The target is a DUF4177 domain-containing protein from Gemmataceae: MLRYEYKVLTFYPRGLLLGSKLDTDKMEQVLNEWAEEGWRVLSIFTTQQHYSGTRQVVVILERPRSL

The starting binder is an antibody Fv, numbered sequentially along its heavy (H:) and light (L:) chains: VH: EVQLLESGPELVRLGASVKVSCKASGYDFTSSSMYWVKQSHGKSLEWIGYIKLLIDHTSYNQKFKGKATLTVDKSSSTAFMHLNSLTSEDSAVYYCARGDGLLFSSGGDHYWGQGTSVTVSS VL: DIVMTQAAPSVPVTPGESVSISCRSSKSIDDLEGPFYLYWFLQRPGQSPQLLIYRGSNRYSGVPDRFSGSGSGTAFTLRISKVEAEDVGVYYCMQNYMGKSTFGGGTKLDVK

In silico complex, binder last:
């Protein structure tokens, strides 16, 4: 039976004007560093507060556990 | 110019400890990874472990858990490897090596230090 | 853990000839596009290792065209065409599937 472990990453868009920007180059680097450790993306979702746009980008990673 | 400068040769006693340093320059130390490799005389290379500074993650080869401890000082761009409870089997040349990603899955920069000879004597 | 084996500890060669150095892995390390996790290093006498080939067949910056990597599954080859005197040293294959790197035992190129 295959069991999984999970890791949660949070990225914060930043900006000085309306609409925030996510540093996708850094996000890619972080995801690839974890991918080398065997983690893969399971799910991505965002959080919001009112009309202010995206506050967080949450990435759930998974990796098989050794039995 | 990227450089990895390791500390000088060490002659140490059985049962003592040693700390090898690796001073990095010429690149963004905190967004990269530092690997440590052991080479005993006449033998192949062995990975000891690595620190991925971008994600604050340290991983060890199981063979070296309990023997080696890897740390960094970000302010001086220096990586350290501490070896405890030294035996004659720990006598080797120890290298630090920079790799971005997978020892370079992107084909990025790849550099090795000059090596630090550690000799354990009775 | 994946064991990397270089069966030949030494290969004699005459300058100007071509040579192949073999490496085998205990498990397949292929990705969709071939031996993605396979690397070759050269350690010249008295020097640190240096990268020659990454991801199976890609030459690292500054590596001459006479070096080429090939293979798939569990069998891999480094070919050196028209060997030169400066090619002397020990050649290591390495894999780092899932971040767990292991090296082959090395093959000394004995340039005569």
């Amino acid at each position: 039976m295959l069991r999984y472990e999970y890791k949660v990453l949070t990225f914060y868009p930043r900006g000085l004007l309306l609409g925030s920007k996510l540093d996708t180059d850094k996000m890619e680097q972080v995801l690839n560093e974890w991918a080398e450790e065997g983690w893969r993306v399971l799910s991505i979702f965002t959080t919001q507060q009112h009309y202010s746009g995206t506050r967080q980008v949450v990435v759930i990673l998974e990796r098989p556990r050794s039995l | 110019e990227v450089q990895l400068l390791e500390s000088g040769p060490e002659l140490v006693r059985l049962g003592a400890s040693v700390k090898v340093s690796c001073k990095a320059s010429g690149y963004d130390f905190t967004s990269s990874s530092m690997y440590w490799v052991k080479q005993s005389h006449g033998k192949s290379l062995e990975w000891i472990g690595y620190i991925k500074l971008l994600i604050d993650h340290t991983s060890y080869n199981q063979k070296f858990k309990g023997k080696a401890t890897l740390t960094v000082d970000k302010s001086s761009s220096t990586a350290f490897m501490h070896l405890n409870s030294l035996t004659s089997e720990d006598s080797a040349v120890y290298y630090c090596a920079r790799g971005d990603g997978l020892l370079f899955s992107s084909g990025g920069d790849h550099y090795w230090g000059q090596g630090t000879s550690v000799t354990v004597s009775s | 853990d994946i064991v990397m084996t270089q069966a030949a500890p030494s290969v004699p060669v005459t300058p100007g000839e071509s040579v192949s150095i073999s490496c085998r892995s205990s498990k397949s390390i292929d990705d969709l596009e071939g031996p993605f996790y396979l690397y070759w290093f050269l350690q010249r006498p008295g020097q640190s290792p240096q990268l020659l080939i990454y991801r199976g067949s890609n030459r690292y910056s500054g590596v001459p065209d006479r070096f080429s990597g090939s293979g798939s599954g569990t069998a891999f080859t480094l070919r050196i065409s028209k060997v030169e005197a400066e090619d002397v040293g020990v050649y290591y294959c390495m894999q780092n599937y899932m971040g767990k790197s292991t090296f082959g035992g090395g093959t000394k190129l004995d340039v005569k």

Every structure and outcome described here comes from computation, and none has been measured.

The first step puts leucine in place of H:Ile55, tryptophan in place of H:Ser105 and arginine in place of L:Gly99, and predicted affinity slips. Initially, H:Ile55 in CDR-H2 rests against Val30, Glu33 and Trp34 of the target (whose residues carry no prefix), L:Gly99 in CDR-L3 shares a backbone hydrogen bond with Glu36, and H:Ser105 has no stable contact. The variant cannot be placed reliably, so the cause is unclear, and the starting design remains the current lead.

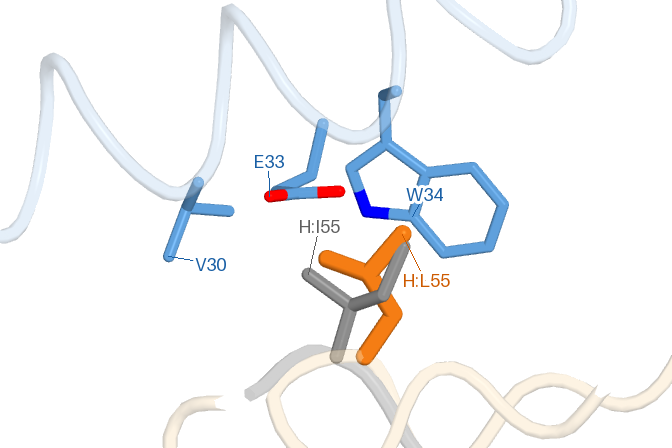
Leucine in place of H:Ile55 near Val30, Glu33 and Trp34, with the old side chain gray, the new one orange and target residues blue. Each close-up shows one of several predicted models, with close polar atoms joined by dashes; the discussion ignores those that don't recur across predictions.

Valine in place of H:Ile55 with aspartate in place of H:Leu102 is predicted to be highly detrimental to binding. H:Leu102 in CDR-H3 had lain against Glu36 and bonded to it through its backbone. No dependable pose emerges, but aspartate may repel that glutamate, and the shorter valine may cover less of the target's helix.

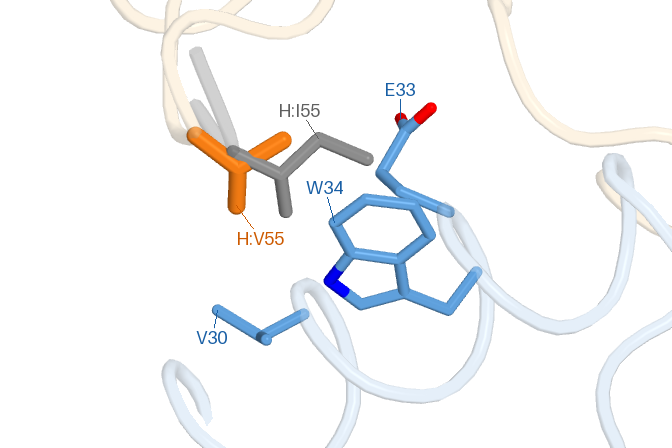
Valine in place of H:Ile55, overlaid on the earlier pose with Val30, Glu33 and Trp34.

Phenylalanine in place of H:Leu54, proline in place of L:Glu33 and glutamine in place of L:Met98 give a computed improvement over the current lead. The CDR-H2 ring keeps leucine's contacts with Gln29 and Val30 and also reaches Lys26 and Glu33. In CDR-L3, glutamine trades packing against Gly38 for a hydrogen bond to the Pro64 backbone, while neither L:Glu33 nor L:Pro33 steadily touches the target. The H:Ser31 backbone gains a bond to Gln29, although H:Lys52 lets go of Glu33. All three mutations are carried forward.

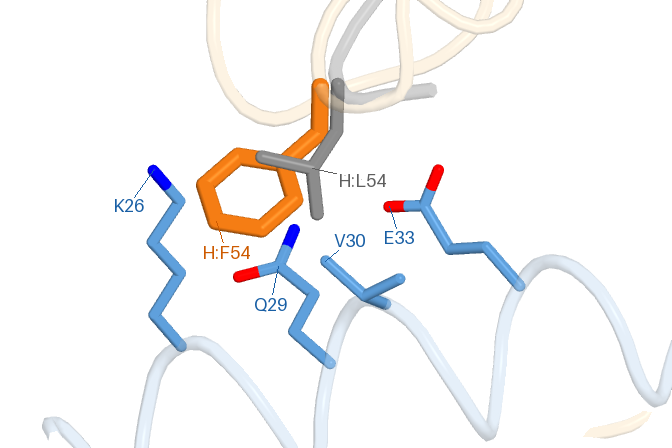
Phenylalanine in place of H:Leu54, with Lys26, Gln29, Val30 and Glu33.

The modelled effect of valine in place of both H:Ser31 and H:Tyr50 is roughly neutral. H:Val31 in CDR-H1 keeps the bond to Gln29, which needs only the backbone. H:Val50 gives up tyrosine's hydrogen bond and most of its contact with Glu37, and the Pro64 bond is lost. New bonds from H:Tyr35 to Glu36 and H:Ser59 to Glu37 may compensate. Neither mutation is kept.

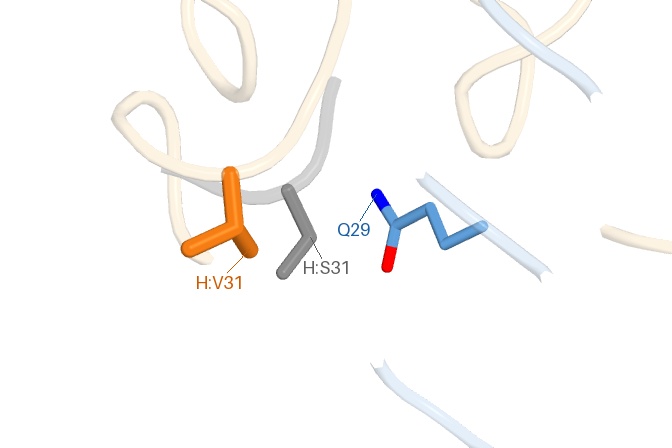
Valine in place of H:Ser31, with Gln29.

With methionine back in place of L:Gln98, predicted affinity falls. Methionine lies against Gly38 and Pro64 but cannot donate a hydrogen bond to the Pro64 backbone. This lone reversion suggests that the amide is worth more here than nonpolar contact, and glutamine stays.

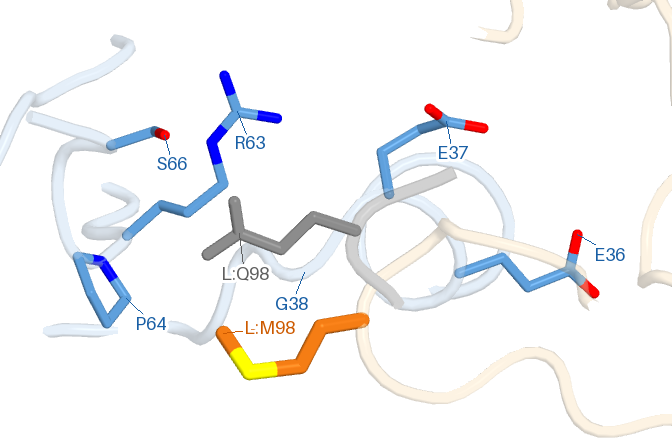
Methionine in place of L:Gln98, with Gly38, Arg63, Pro64 and nearby target residues.

Phenylalanine in place of H:Tyr35, leucine in place of H:His57 and isoleucine in place of L:Gly99 are together expected to harm binding severely. In the current lead, H:His57 leans on Trp34, L:Gly99 bonds to the Glu36 backbone, and H:Tyr35 has no regular partner. A branched residue might obstruct the close approach that glycine allows, but the variant's pose is too uncertain to show this.

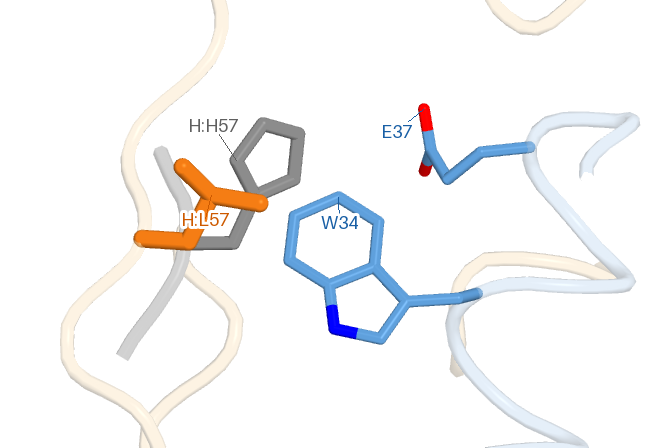
Leucine in place of H:His57, overlaid on the earlier pose with Trp34 and Glu37.

Isoleucine in place of H:Phe54 with tyrosine in place of L:Gln98 brings a decline in computed affinity. Of the ring's partners, isoleucine retains only Gln29, while tyrosine exchanges the Pro64 bond for contact with Gly38 and Leu67. The binder also shifts, restoring the salt bridge from H:Lys52 to Glu33 but breaking the bond from H:Ser31 to Gln29. Either mutation could be responsible.

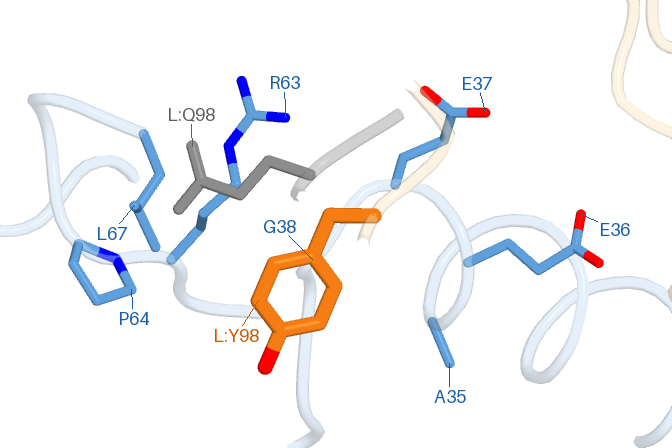
Tyrosine in place of L:Gln98, with Gly38, Pro64, Leu67 and nearby target residues.

The predicted effect of proline in place of H:Ser31, arginine in place of H:Lys52 and isoleucine in place of L:Gly99 is a large reduction in binding. The original residues supply the backbone bond to Gln29, salt bridges to Glu36 and Glu37, and the backbone bond to Glu36, respectively. Arginine preserves the charge but is bulkier, and the other mutations restrict the backbone. Without a trustworthy pose, these remain possible causes only.

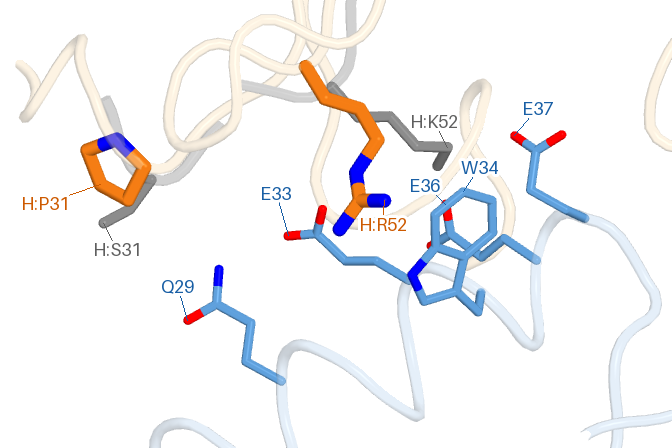
Arginine in place of H:Lys52 and proline in place of H:Ser31, overlaid on the earlier pose with Gln29, Glu33, Trp34, Glu36 and Glu37.

With glutamate in place of H:Ser31, phenylalanine in place of H:Tyr50 and isoleucine in place of L:Gln98, modelled affinity drops sharply. No clear binding arrangement is found. Chemically, the step removes the groups that bond to Glu37 and Pro64 and adds negative charge near an acidic helix, any of which could be costly.

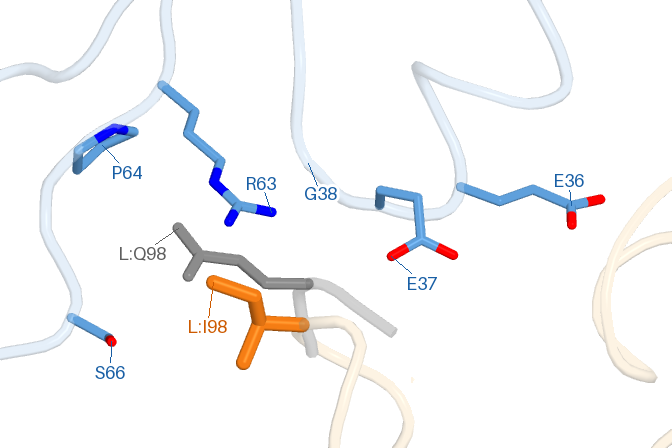
Isoleucine in place of L:Gln98, overlaid on the earlier pose around Gly38, Arg63 and Pro64.

Arginine in place of H:Ser31 with asparagine in place of H:Phe104 is predicted to benefit binding. Arginine keeps the backbone bond to Gln29 and adds another through its long, donor-rich side chain. In CDR-H3, asparagine grazes Glu36, whereas phenylalanine had no lasting contact. H:Lys52 also regains a bond to the Glu33 backbone. Both mutations enter the current lead.

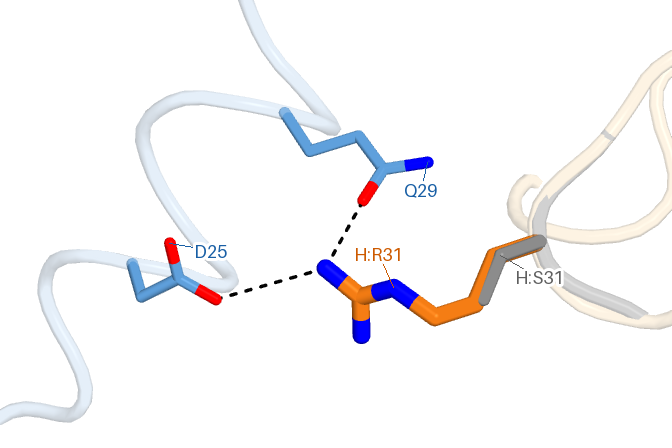
Arginine in place of H:Ser31, with Asp25 and Gln29.

Tryptophan in place of H:Phe54 with valine in place of H:Ile55 produces a steep computed decline from the current lead. The original pair covers Lys26, Gln29, Val30, Glu33 and Trp34. Enlarging one residue while shortening its neighbour may spoil that fit, although the new contacts cannot be assigned with confidence.

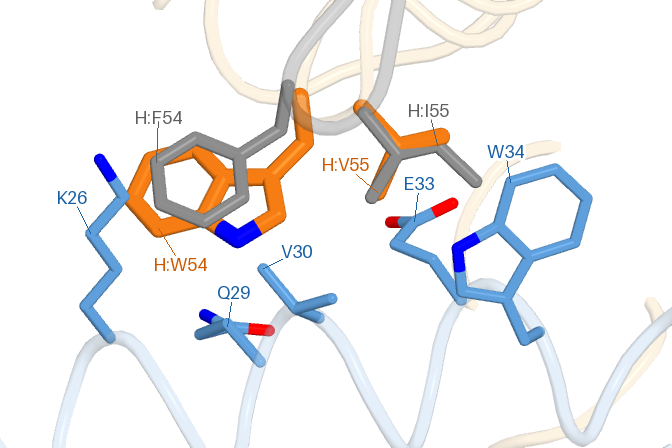
Tryptophan in place of H:Phe54 and valine in place of H:Ile55, with Lys26, Gln29, Val30, Glu33 and Trp34.

The effect of methionine in place of H:Arg31 is a reduction in predicted binding. The backbone bond to Gln29 survives, but the side-chain bond disappears. Since methionine is also long and flexible, this single mutation suggests that arginine's value lies in its charged, hydrogen-bonding tip.

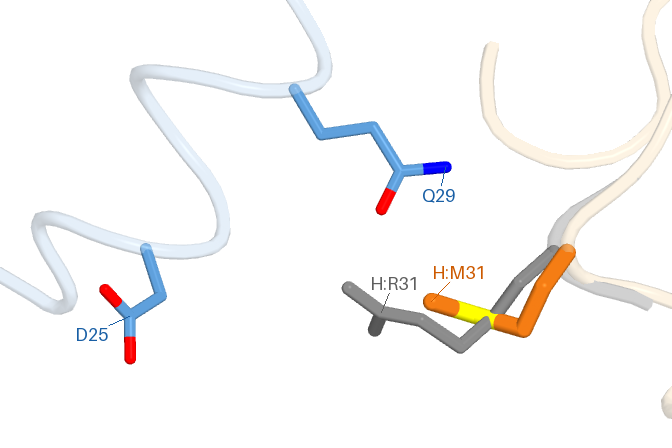
Methionine in place of H:Arg31, with Asp25 and Gln29.

Where glutamine stands in place of H:Arg31 and asparagine in place of L:Gln98, expected affinity plunges. Both replacements can donate hydrogen bonds, but both are shorter and may no longer reach Gln29 and Pro64. The variant yields no reliable pose against which to check this.

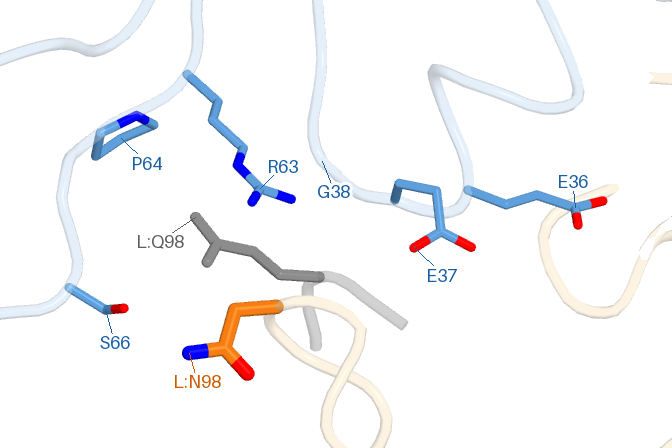
Asparagine in place of L:Gln98, overlaid on the earlier pose around Gly38, Arg63 and Pro64.

Asparagine in place of H:His57 with phenylalanine in place of L:Tyr97 is predicted to be strongly detrimental to binding. Asparagine still meets Trp34 but loses histidine's packing and hydrogen bond with Glu37. Phenylalanine loses tyrosine's faint contact with Pro64, and neighbouring L:Gln98 no longer bonds there. Weakening both CDR-H2 and CDR-L3 at once may explain the size of the loss.

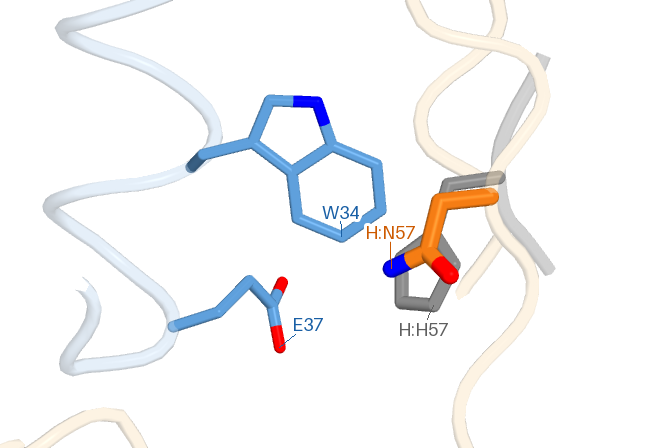
Asparagine in place of H:His57, with Trp34 and Glu37.

Leucine in place of H:Ile55, proline in place of H:Leu103 and isoleucine in place of H:Asn104 give a modelled decline from the current lead. H:Leu55 touches the same residues as isoleucine, but both CDR-H3 positions lose contact with Glu36. Glu37 also loses its salt bridge to H:Lys52 and its packing with H:His57. A looser hold on these glutamates is a plausible cause, though no one mutation can be blamed.

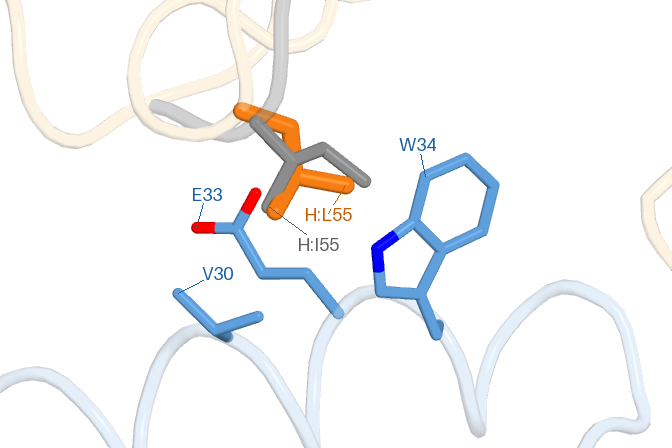
Leucine in place of H:Ile55, with Val30, Glu33 and Trp34.

The computed effect of glutamate in place of H:Lys52 with aspartate in place of L:Leu32 is a major reduction in binding. The lysine had bridged Glu36 and Glu37 and bonded to the Glu33 backbone, while L:Leu32 in CDR-L1 had no consistent contact. The variant's placement is uncertain, but reversing the charge beside these glutamates probably turns attraction into repulsion.

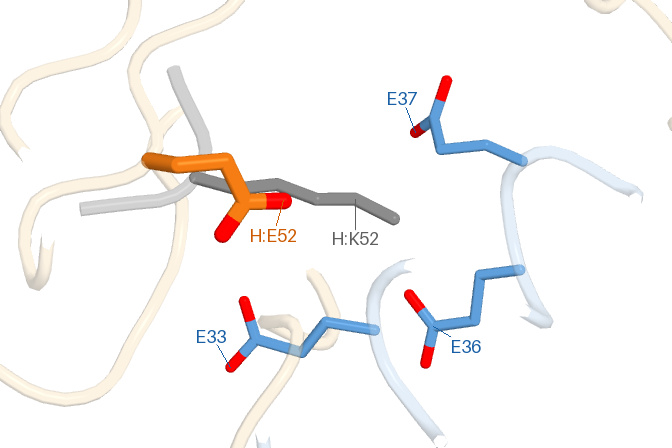
Glutamate in place of H:Lys52, overlaid on the earlier pose with Glu33, Glu36 and Glu37.

With histidine in place of H:Tyr50, predicted affinity climbs. The smaller CDR-H2 ring keeps the hydrogen bond to Glu37 without packing against it. H:Lys52 now packs there, giving up its Glu33 backbone bond, while H:Asn104 bonds to Asn32 and L:Gln98 settles against Gly38. A compact donor may let the surrounding loops sit more closely. The mutation is kept.

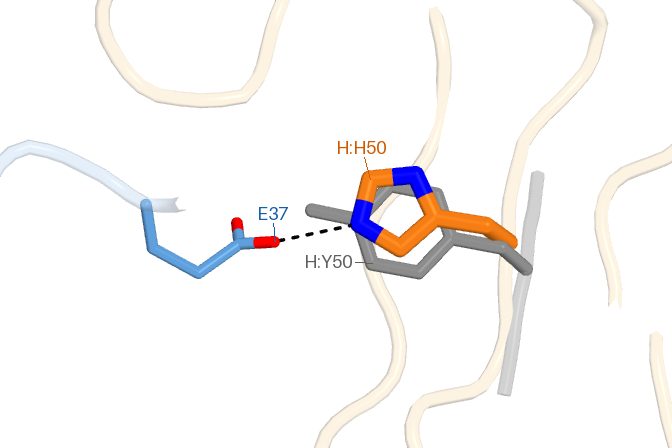
Histidine in place of H:Tyr50, with Glu37.

This step gives the best design overall: VH: EVQLLESGPELVRLGASVKVSCKASGYDFTRSSMYWVKQSHGKSLEWIGHIKLFIDHTSYNQKFKGKATLTVDKSSSTAFMHLNSLTSEDSAVYYCARGDGLLNSSGGDHYWGQGTSVTVSS VL: DIVMTQAAPSVPVTPGESVSISCRSSKSIDDLPGPFYLYWFLQRPGQSPQLLIYRGSNRYSGVPDRFSGSGSGTAFTLRISKVEAEDVGVYYCMQNYQGKSTFGGGTKLDVK

It differs from the start by H:Arg31, H:His50, H:Phe54, H:Asn104, L:Pro33 and L:Gln98. It is predicted to bind far better, with moderate confidence in the modelled interface.

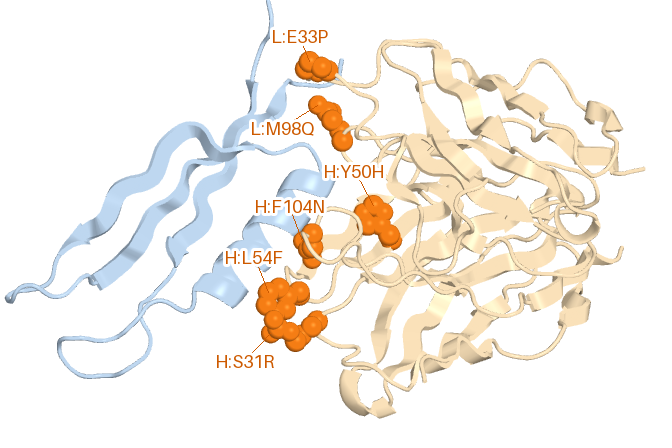
The final complex, with the target pale blue, the binder pale orange and side chains that differ from the start as orange spheres.

Against this target, the predictions favor a binder that covers the helix from Lys26 to Glu37 with both nonpolar and polar contacts. H:Phe54 and H:Ile55 supply an aromatic ring and a branched aliphatic side chain around Val30, Glu33 and Trp34. The acidic end is met by a positive charge at H:Lys52, hydrogen-bonding rings at H:His50 and H:His57, and the backbone of L:Gly99, with H:Leu103 against Glu36 and H:Asn104 reaching Asn32. At the edges, long donors at H:Arg31 and L:Gln98 engage Gln29 and the Pro64 backbone.

Single mutations support arginine at H:31 and glutamine at L:98 over methionine, and histidine over tyrosine at H:50. The other cautions rest on combined mutations and are less certain: the predictions disfavor acidic residues near the target's glutamates, bulk in place of L:Gly99, reshaping the H:Phe54 and H:Ile55 pair, and shortening the donors at H:31, H:57 and L:98.